# Nanobody contacts on a bacterial DNA repair methyltransferase

Target, a bacterial methylated-DNA--protein-cysteine methyltransferase: MTAMLRLTFACPLGDLLLIATDTHLTGAFFTGQKTIPANAHQLRTGADAALLLEAQAQFEAYFAGRLQVFDLPMAPAGTPFQHDVWRQLCAIPFGERCTYGQITARLGLAREHARAVGTAVGRNPISIAIPCHRVVGADGSLTGYAGGLPRKAALLRLEGHPAQVGARLPMPADPRQAALALAPA

Starting nanobody: QVQLQESGGGLVQAGGSLRLSCAASGRTISNYAMGWFRQAPGKEREFVATITARGGKAYYTDSVKGRFTISRDNAKNTVYLQMNSLKPDDTAVYYCAADALGLGWRGHEGGSDYWGQGTQVTVSS

A model of the two together, with the target as the first chain:
Amino acid sequence: MTAMLRLTFACPLGDLLLIATDTHLTGAFFTGQKTIPANAHQLRTGADAALLLEAQAQFEAYFAGRLQVFDLPMAPAGTPFQHDVWRQLCAIPFGERCTYGQITARLGLAREHARAVGTAVGRNPISIAIPCHRVVGADGSLTGYAGGLPRKAALLRLEGHPAQVGARLPMPADPRQAALALAPA
Amino acid sequence: QVQLQESGGGLVQAGGSLRLSCAASGRTISNYAMGWFRQAPGKEREFVATITARGGKAYYTDSVKGRFTISRDNAKNTVYLQMNSLKPDDTAVYYCAADALGLGWRGHEGGSDYWGQGTQVTVSS
């Protein structure tokens, strides 16, 4: 049984709770997130744990605009399906976004699985570093976020999108459809 | 596809040293998190060490801290595990692992995209 430690620090979007073993980050949660593990407050603080301090520094650099790609050993607890979904989220670059349907298709799944994919996206235990905030509806709606839509919008704005709660993001045209003028019969 | 091949295992007396190598082919490892796991007879495979993809920061399980050093040489497409002050309890098959997305060094099913075939390390008392 690997002991877990916690560290909480202030960021521009409120306090962020980090949870790690001695070797891997397992959680990052905003204050008040429903997905915070029930026993999180009972964990020992790891205020001098090297991994937690490194994770804090990378999150601080992200909010300061100095970091776009997190470089942390991560081990989010979840089912094999959840891990498959979260791995696809990690492939979405800073400043880009995907729809739930695009994630579903990248997993090789039929479109009727998109609701299950969305549920797994919402269960992401490592906010920002597994970038579930980069997943939006096909119509550009923000849909939902475990840390709340104001935080999702703020994260997307930090990444260069014109995101607002209650508004739709512009969605790029499908490149395959845009090539119709040159397509052979 | 990344293919991983470990080498450098063998028999060594307690207190001795070995250096394991993991040569990668198929793709460069410069953007992969790399790690070492080990499995002793009758035990589950356990995490030993990882080195992150970009910053090259290393993390170790408690039982090897101060004795083992993971490093990478991206130009040679190779990861190393320098093992010093070896103990009989270090006896195991050592596996190299790679993960393109930084997830899964610990997790539900070993948690890595690619695994080597393993190299035996035996530490005699």

Residues are numbered sequentially along each chain, without an antibody numbering scheme. All structures and effects on binding are computed, not measured.

The site spans the target's D22–H24 loop, its loop from V69 onward, and helical residues including L51, E54, H83, R87 and C90. The starting nanobody's CDR2 hydrogen-bonds to target D71 through T52 and the backbone of A53, R54 and G55. In CDR3, D99 and D113 form salt bridges with target R87, while framework F47 rests on target T23 and H24.

Every change is made in the nanobody, and each candidate is compared with the current lead, initially the starting design.

## The CDR2 and CDR3 loops

With G55S + Y59T, predicted binding is much weaker. In the current lead, the G55 backbone bonds to target D71 and Y59 lies against target L51 and P73. The candidate has no reliable pose, so its contacts cannot be read. Serine may strain a turn suited to glycine, and threonine has less reach than tyrosine, but the effects cannot be separated.

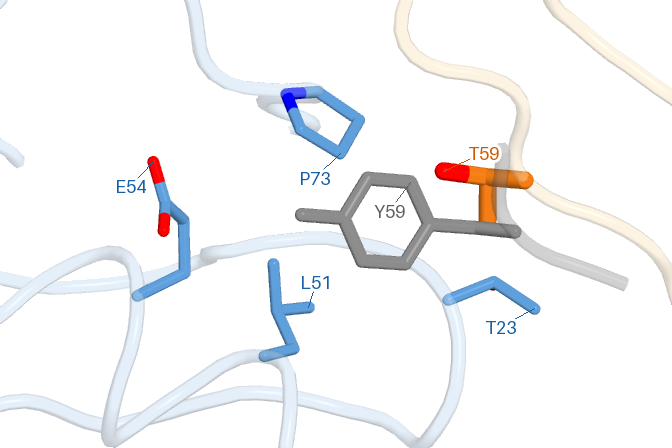
Y59T beside target T23, L51, E54 and P73, with the old side chain gray, the new one orange and target residues blue. Only one of the repeated predictions is pictured each time, with dashes for its possible hydrogen bonds; only those that persist from model to model count as bonds in the text.

G104L leaves predicted binding essentially unchanged. The glycine's hydrogen bond to the backbone of target M74 gives way to one between the leucine's backbone and target H24, and neighboring W105 settles onto target A75 and H83. Gains and losses appear to balance, and the starting design remains the current lead.

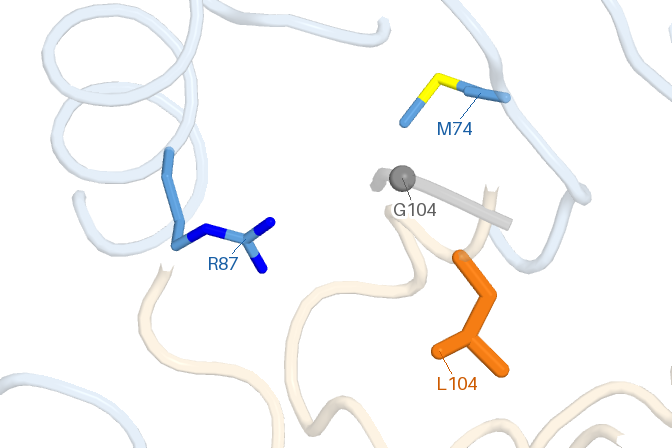
G104L with target M74 and R87.

A100R + W105F comes out ahead in the prediction and becomes the current lead. A100 has no consistent target contact, and the arginine only brushes target P184. W105 grazes target M74, while the smaller phenylalanine grazes both H24 and M74. Such faint contacts do not explain the gain, and neither change can be credited alone.

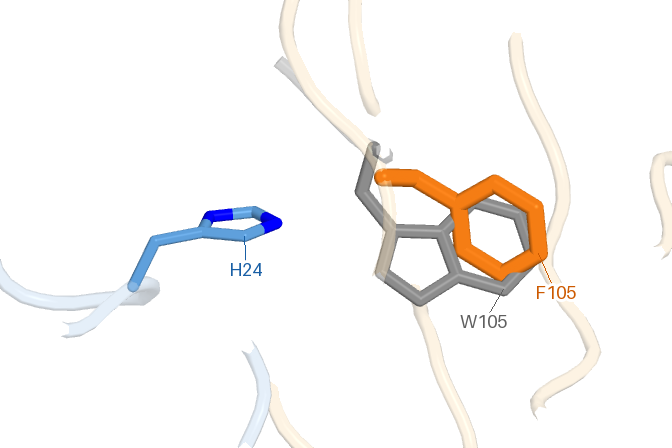
W105F near target H24.

For R54F + F105S, predicted binding is greatly reduced. F54 keeps the arginine's packing on target V69 and D71 and its backbone bond to D71, but S105 has no lasting contact. The pose moves, and nanobody L103 leaves target R87 and C90. Removing a positive charge near acidic D71, or a ring from CDR3, could each contribute. Neither change is kept.

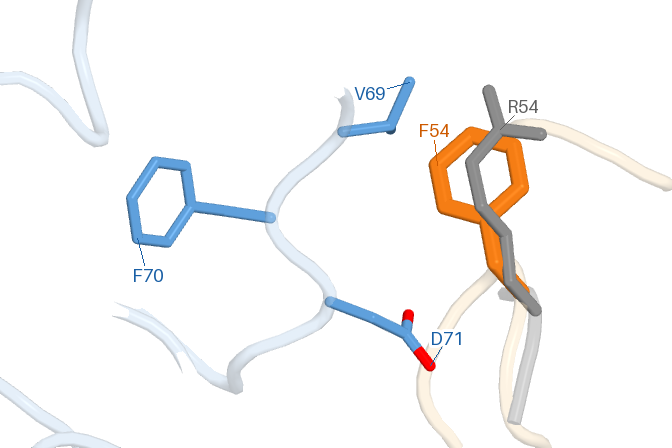
R54F with target V69, F70 and D71.

G104L, now alongside R100 and F105, gives stronger predicted binding and joins the current lead. In this background G104 only skims target H24 and M74, whereas the L104 backbone bonds to H24. Nanobody F105 gains packing on target H24 and A75, and L103 picks up P76 while releasing C90. Leucine probably helps by restricting the loop's shape and seating its neighbors. The glycine also has no M74 bond to give up here, which may explain why the same change is neutral in the starting design.

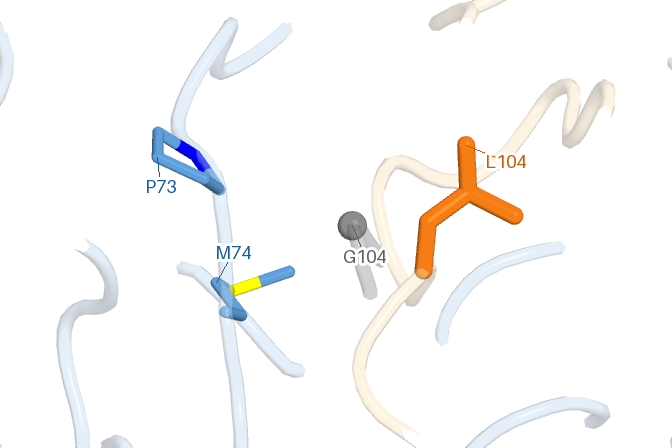
G104L with target P73 and M74.

## The L51–P73 patch and the R87 helix

K57Y + Y59S falls far behind in the prediction and is dropped. K57 has only marginal contact with target E54, while Y57 packs on A50, L51, E54 and P73 and bonds to the L51 backbone. S59 retains contact with target T23 and bonds to its backbone, but gives up the tyrosine's packing on L51 and P73. Nanobody G55 also loses its bond to target D71. The new ring apparently cannot make up for these losses.

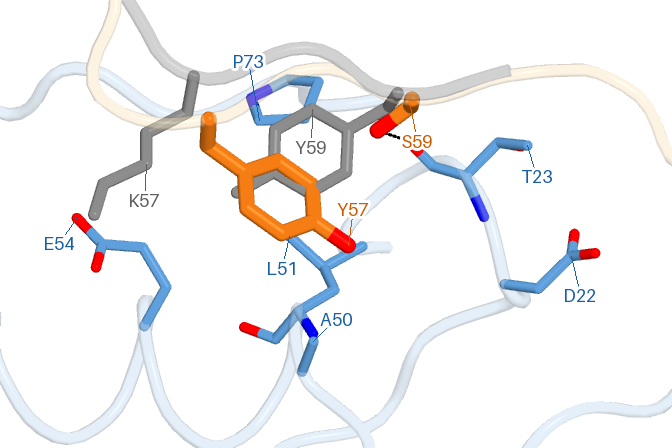
K57Y + Y59S among target T23, A50, L51, E54 and P73.

Predicted binding is much weaker with D99Y + R100I, so the current lead stands. Y99 trades the aspartate's salt bridge with target R87 for a hydrogen bond to H24 and packing on H24 and P73. I100 packs on R87, where the arginine only brushed P184. Despite some new packing elsewhere, nanobody L101 leaves R87, and both L104 and F105 lose target H24. Nonpolar contact seems a poor substitute for the charge pair and the previous loop arrangement.

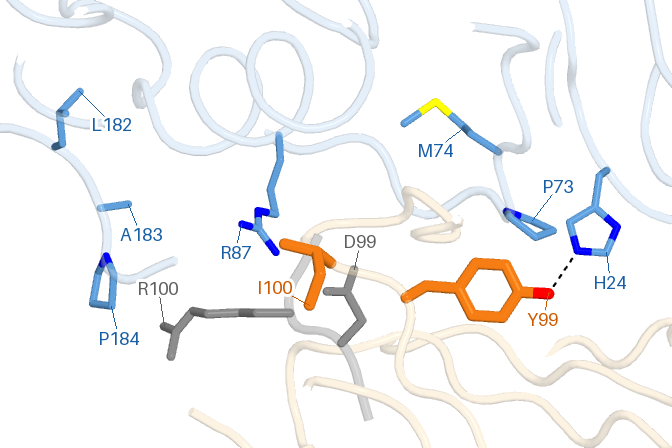
D99Y + R100I with target H24, P73, R87 and P184.

L101D + L103V also sharply reduces predicted binding and is discarded. D101 keeps the leucine's contact with target C90 but not R87. V103 still touches target M74 and P76, but exchanges R87 for C90. Farther along CDR3, L104 and F105 lose target H24, and R106 loses its packing on H83. The shorter side chains may let the loop slip, although the pair does not show which is responsible.

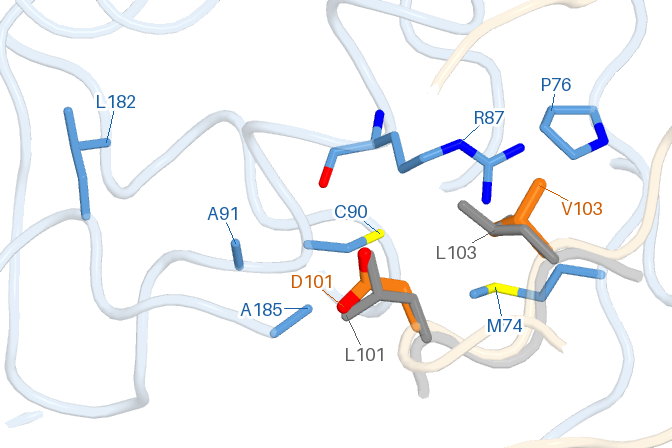
L101D + L103V with target M74, P76, R87 and C90.

With T52H + R100F, the candidate is far behind in the prediction and yields no dependable pose. In the current lead, which is retained, T52 both packs on and hydrogen-bonds to target D71, while R100 is peripheral. A histidine ring may not fit where the small hydroxyl-bearing side chain sits, but an effect of F100 cannot be excluded.

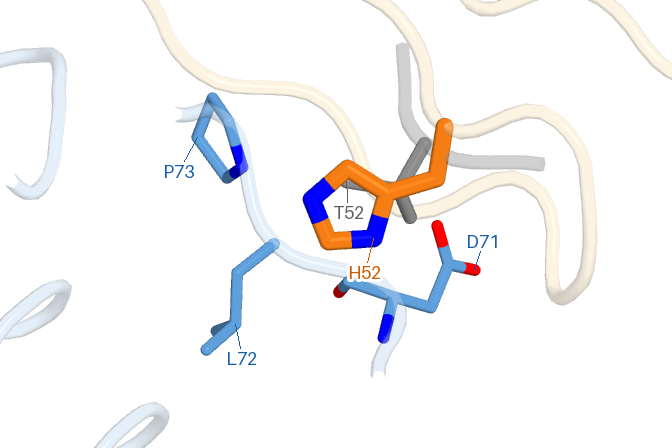
T52H beside target D71, L72 and P73.

Y59F weakens predicted binding and is not adopted. The ring still covers target L51 and P73, but contact with T23 disappears along with the hydroxyl. Nanobody L103 also leaves target P76, and new packing by T50 on target P73 and K57 on target E54 does not compensate. The hydroxyl probably supplies useful reach toward T23.

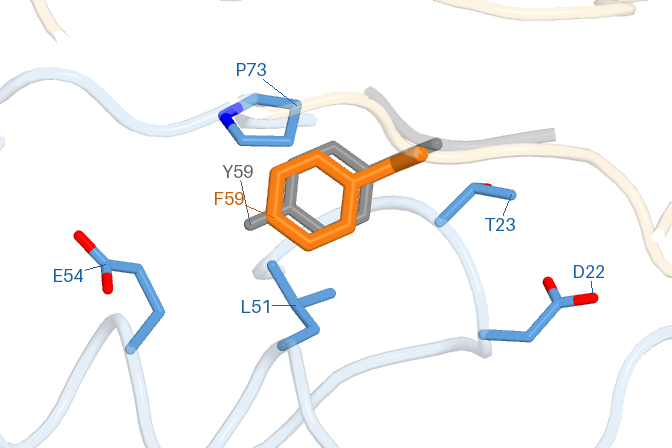
Y59F with target T23, L51 and P73.

K57I + L101D improves predicted binding, and both changes enter the current lead. I57 packs against target E54, which the lysine scarcely reaches, plausibly using the glutamate's nonpolar stem. D101 again holds target C90 and gives up R87. An acid may suit the vicinity of that arginine, but it forms no salt bridge. Neither change is isolated, although the result suggests that the loss with L101D + L103V involves the valine or that particular combination.

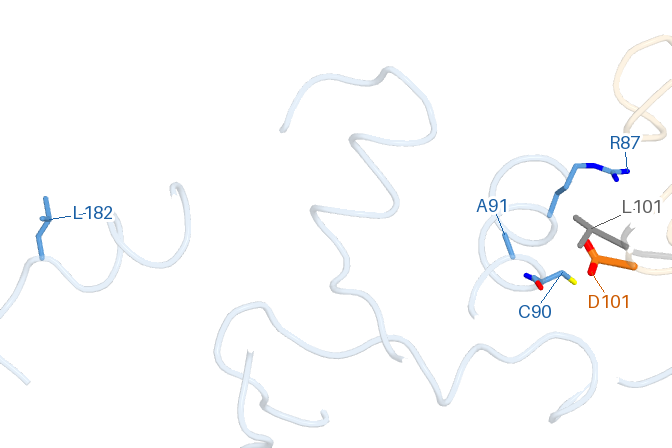
L101D with target R87, C90 and A91.

## Contacts around H24, D71 and H83

L104F comes out behind in the prediction, and leucine stays. The backbone at this position switches its hydrogen bond from target H24 to the backbone of M74. Nanobody T50 gains target P73, but F105 loses H24 and A75. The bulkier ring appears to undo the loop arrangement that leucine supports.

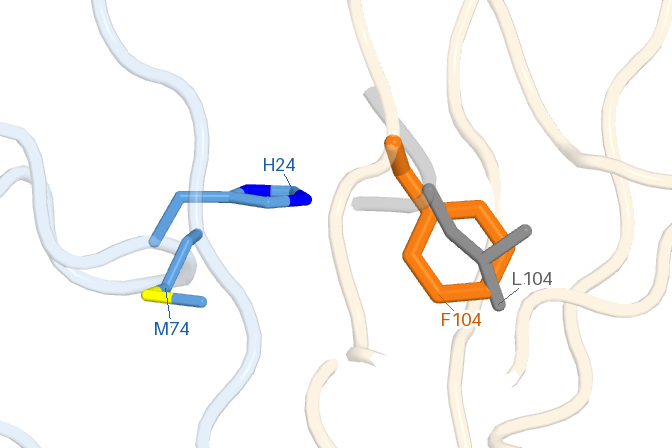
L104F with target H24 and M74.

R54Y makes predicted binding much weaker and is set aside. Tyrosine keeps the backbone bond to target D71 and packs on that residue, but the arginine's contact with V69 is lost and the pose changes. Both aromatic replacements at this position accompany a displaced pose, suggesting that arginine's flexibility or charge matters even without a salt bridge.

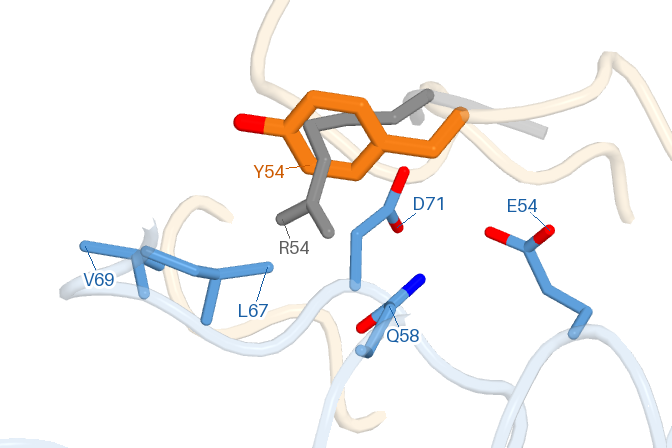
R54Y near target V69 and D71, with the previous nanobody overlaid on the new pose.

Predicted binding drops steeply with Y59L, leaving the current lead in place. Leucine reaches target T23 and P73 but, unlike tyrosine, misses L51, and nanobody G55 loses its bond to target D71. The same bond is lost in the candidate carrying S59, so the ring may help position CDR2 as well as cover the patch.

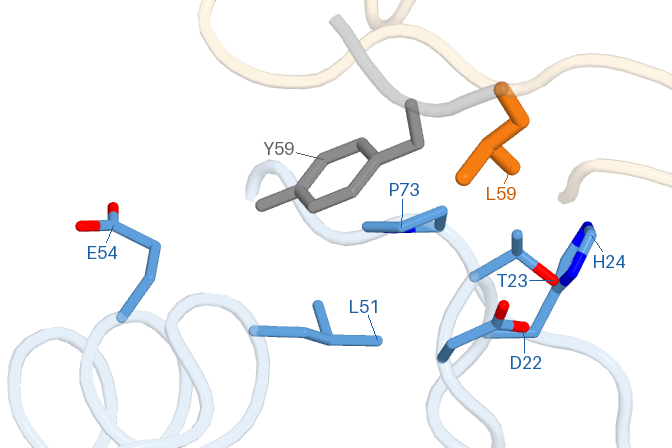
Y59L with target T23, L51 and P73.

I57W + F105L lands well behind in the prediction, without a trustworthy pose, and is not carried forward. In the current lead, I57 rests on target E54 and F105 spans target H24, A75, P76 and H83. Tryptophan could crowd the first site and leucine could underfill the second, but there are no reliable new contacts to check.

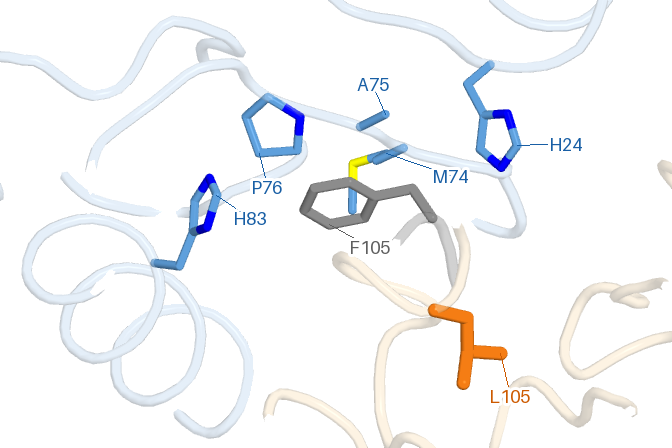
F105L with target H24, A75, P76 and H83.

For D99R + G111D, predicted binding is greatly reduced, and the current lead is retained. R99 replaces the salt bridge to target R87 with packing that brings like charges together. G111 bonds to R87 through its backbone, whereas D111 only grazes H83 and R87. Nanobody G102 loses its backbone bond to target M74, L103 leaves R87, and F105 leaves H24. Repulsion and reduced backbone freedom are both plausible causes.

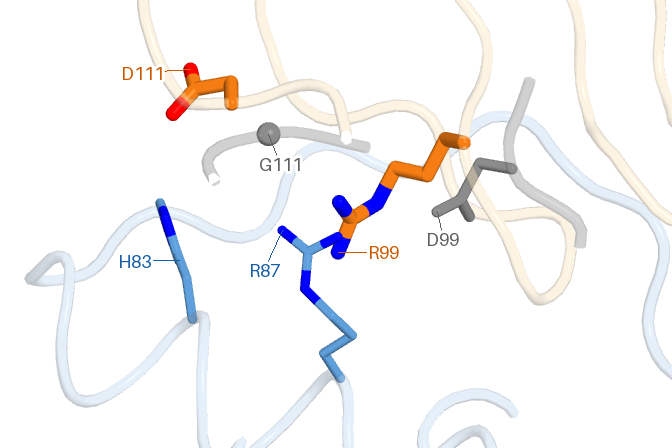
D99R + G111D with target H83 and R87.

## The resulting complex

The best design carries K57I + A100R + L101D + G104L + W105F. Its predicted binding is much stronger than that of the starting nanobody, and its interface is modelled with confidence.

Final nanobody: QVQLQESGGGLVQAGGSLRLSCAASGRTISNYAMGWFRQAPGKEREFVATITARGGIAYYTDSVKGRFTISRDNAKNTVYLQMNSLKPDDTAVYYCAADRDGLLFRGHEGGSDYWGQGTQVTVSS

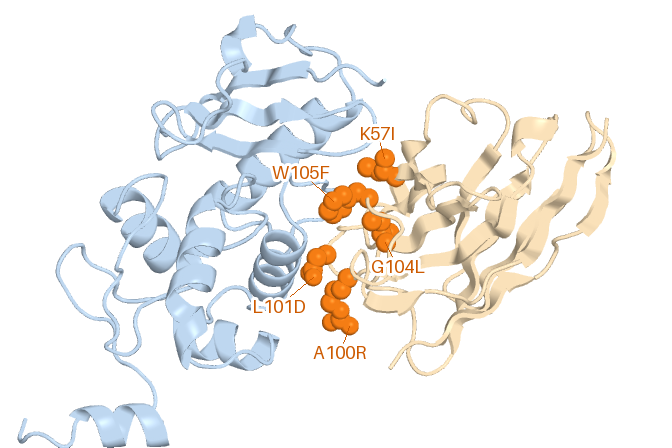
The whole final complex, with the target pale blue, the nanobody pale orange and side chains that differ from the start as orange spheres.

## What the target wants from a binder

In CDR2, the predictions favor keeping T52 and the 53–55 backbone against target D71, with arginine at 54. Tyrosine at 59 has the clearest support, since it spans target T23, L51 and P73 and every candidate replacing it falls behind. Isoleucine at 57 fits against target E54, though its benefit is seen only together with D101.

In CDR3, they favor acidic D99 and the unvaried D113 facing target R87, with glycine at 111 offering a backbone bond. L103, L104 and F105 form a nonpolar stretch in which L103 covers target M74, P76 and R87, the L104 backbone holds H24, and F105 extends from H24 to H83.

The predictions argue against an aromatic residue at 54, phenylalanine at 104 and a smaller residue at 59. On evidence from paired changes only, they also disfavor removing the acid at 99, shrinking 103 or 105, and enlarging 52, 55 or 111. New local contacts are best judged by whether the existing hold on target H24, D71 and R87 survives them.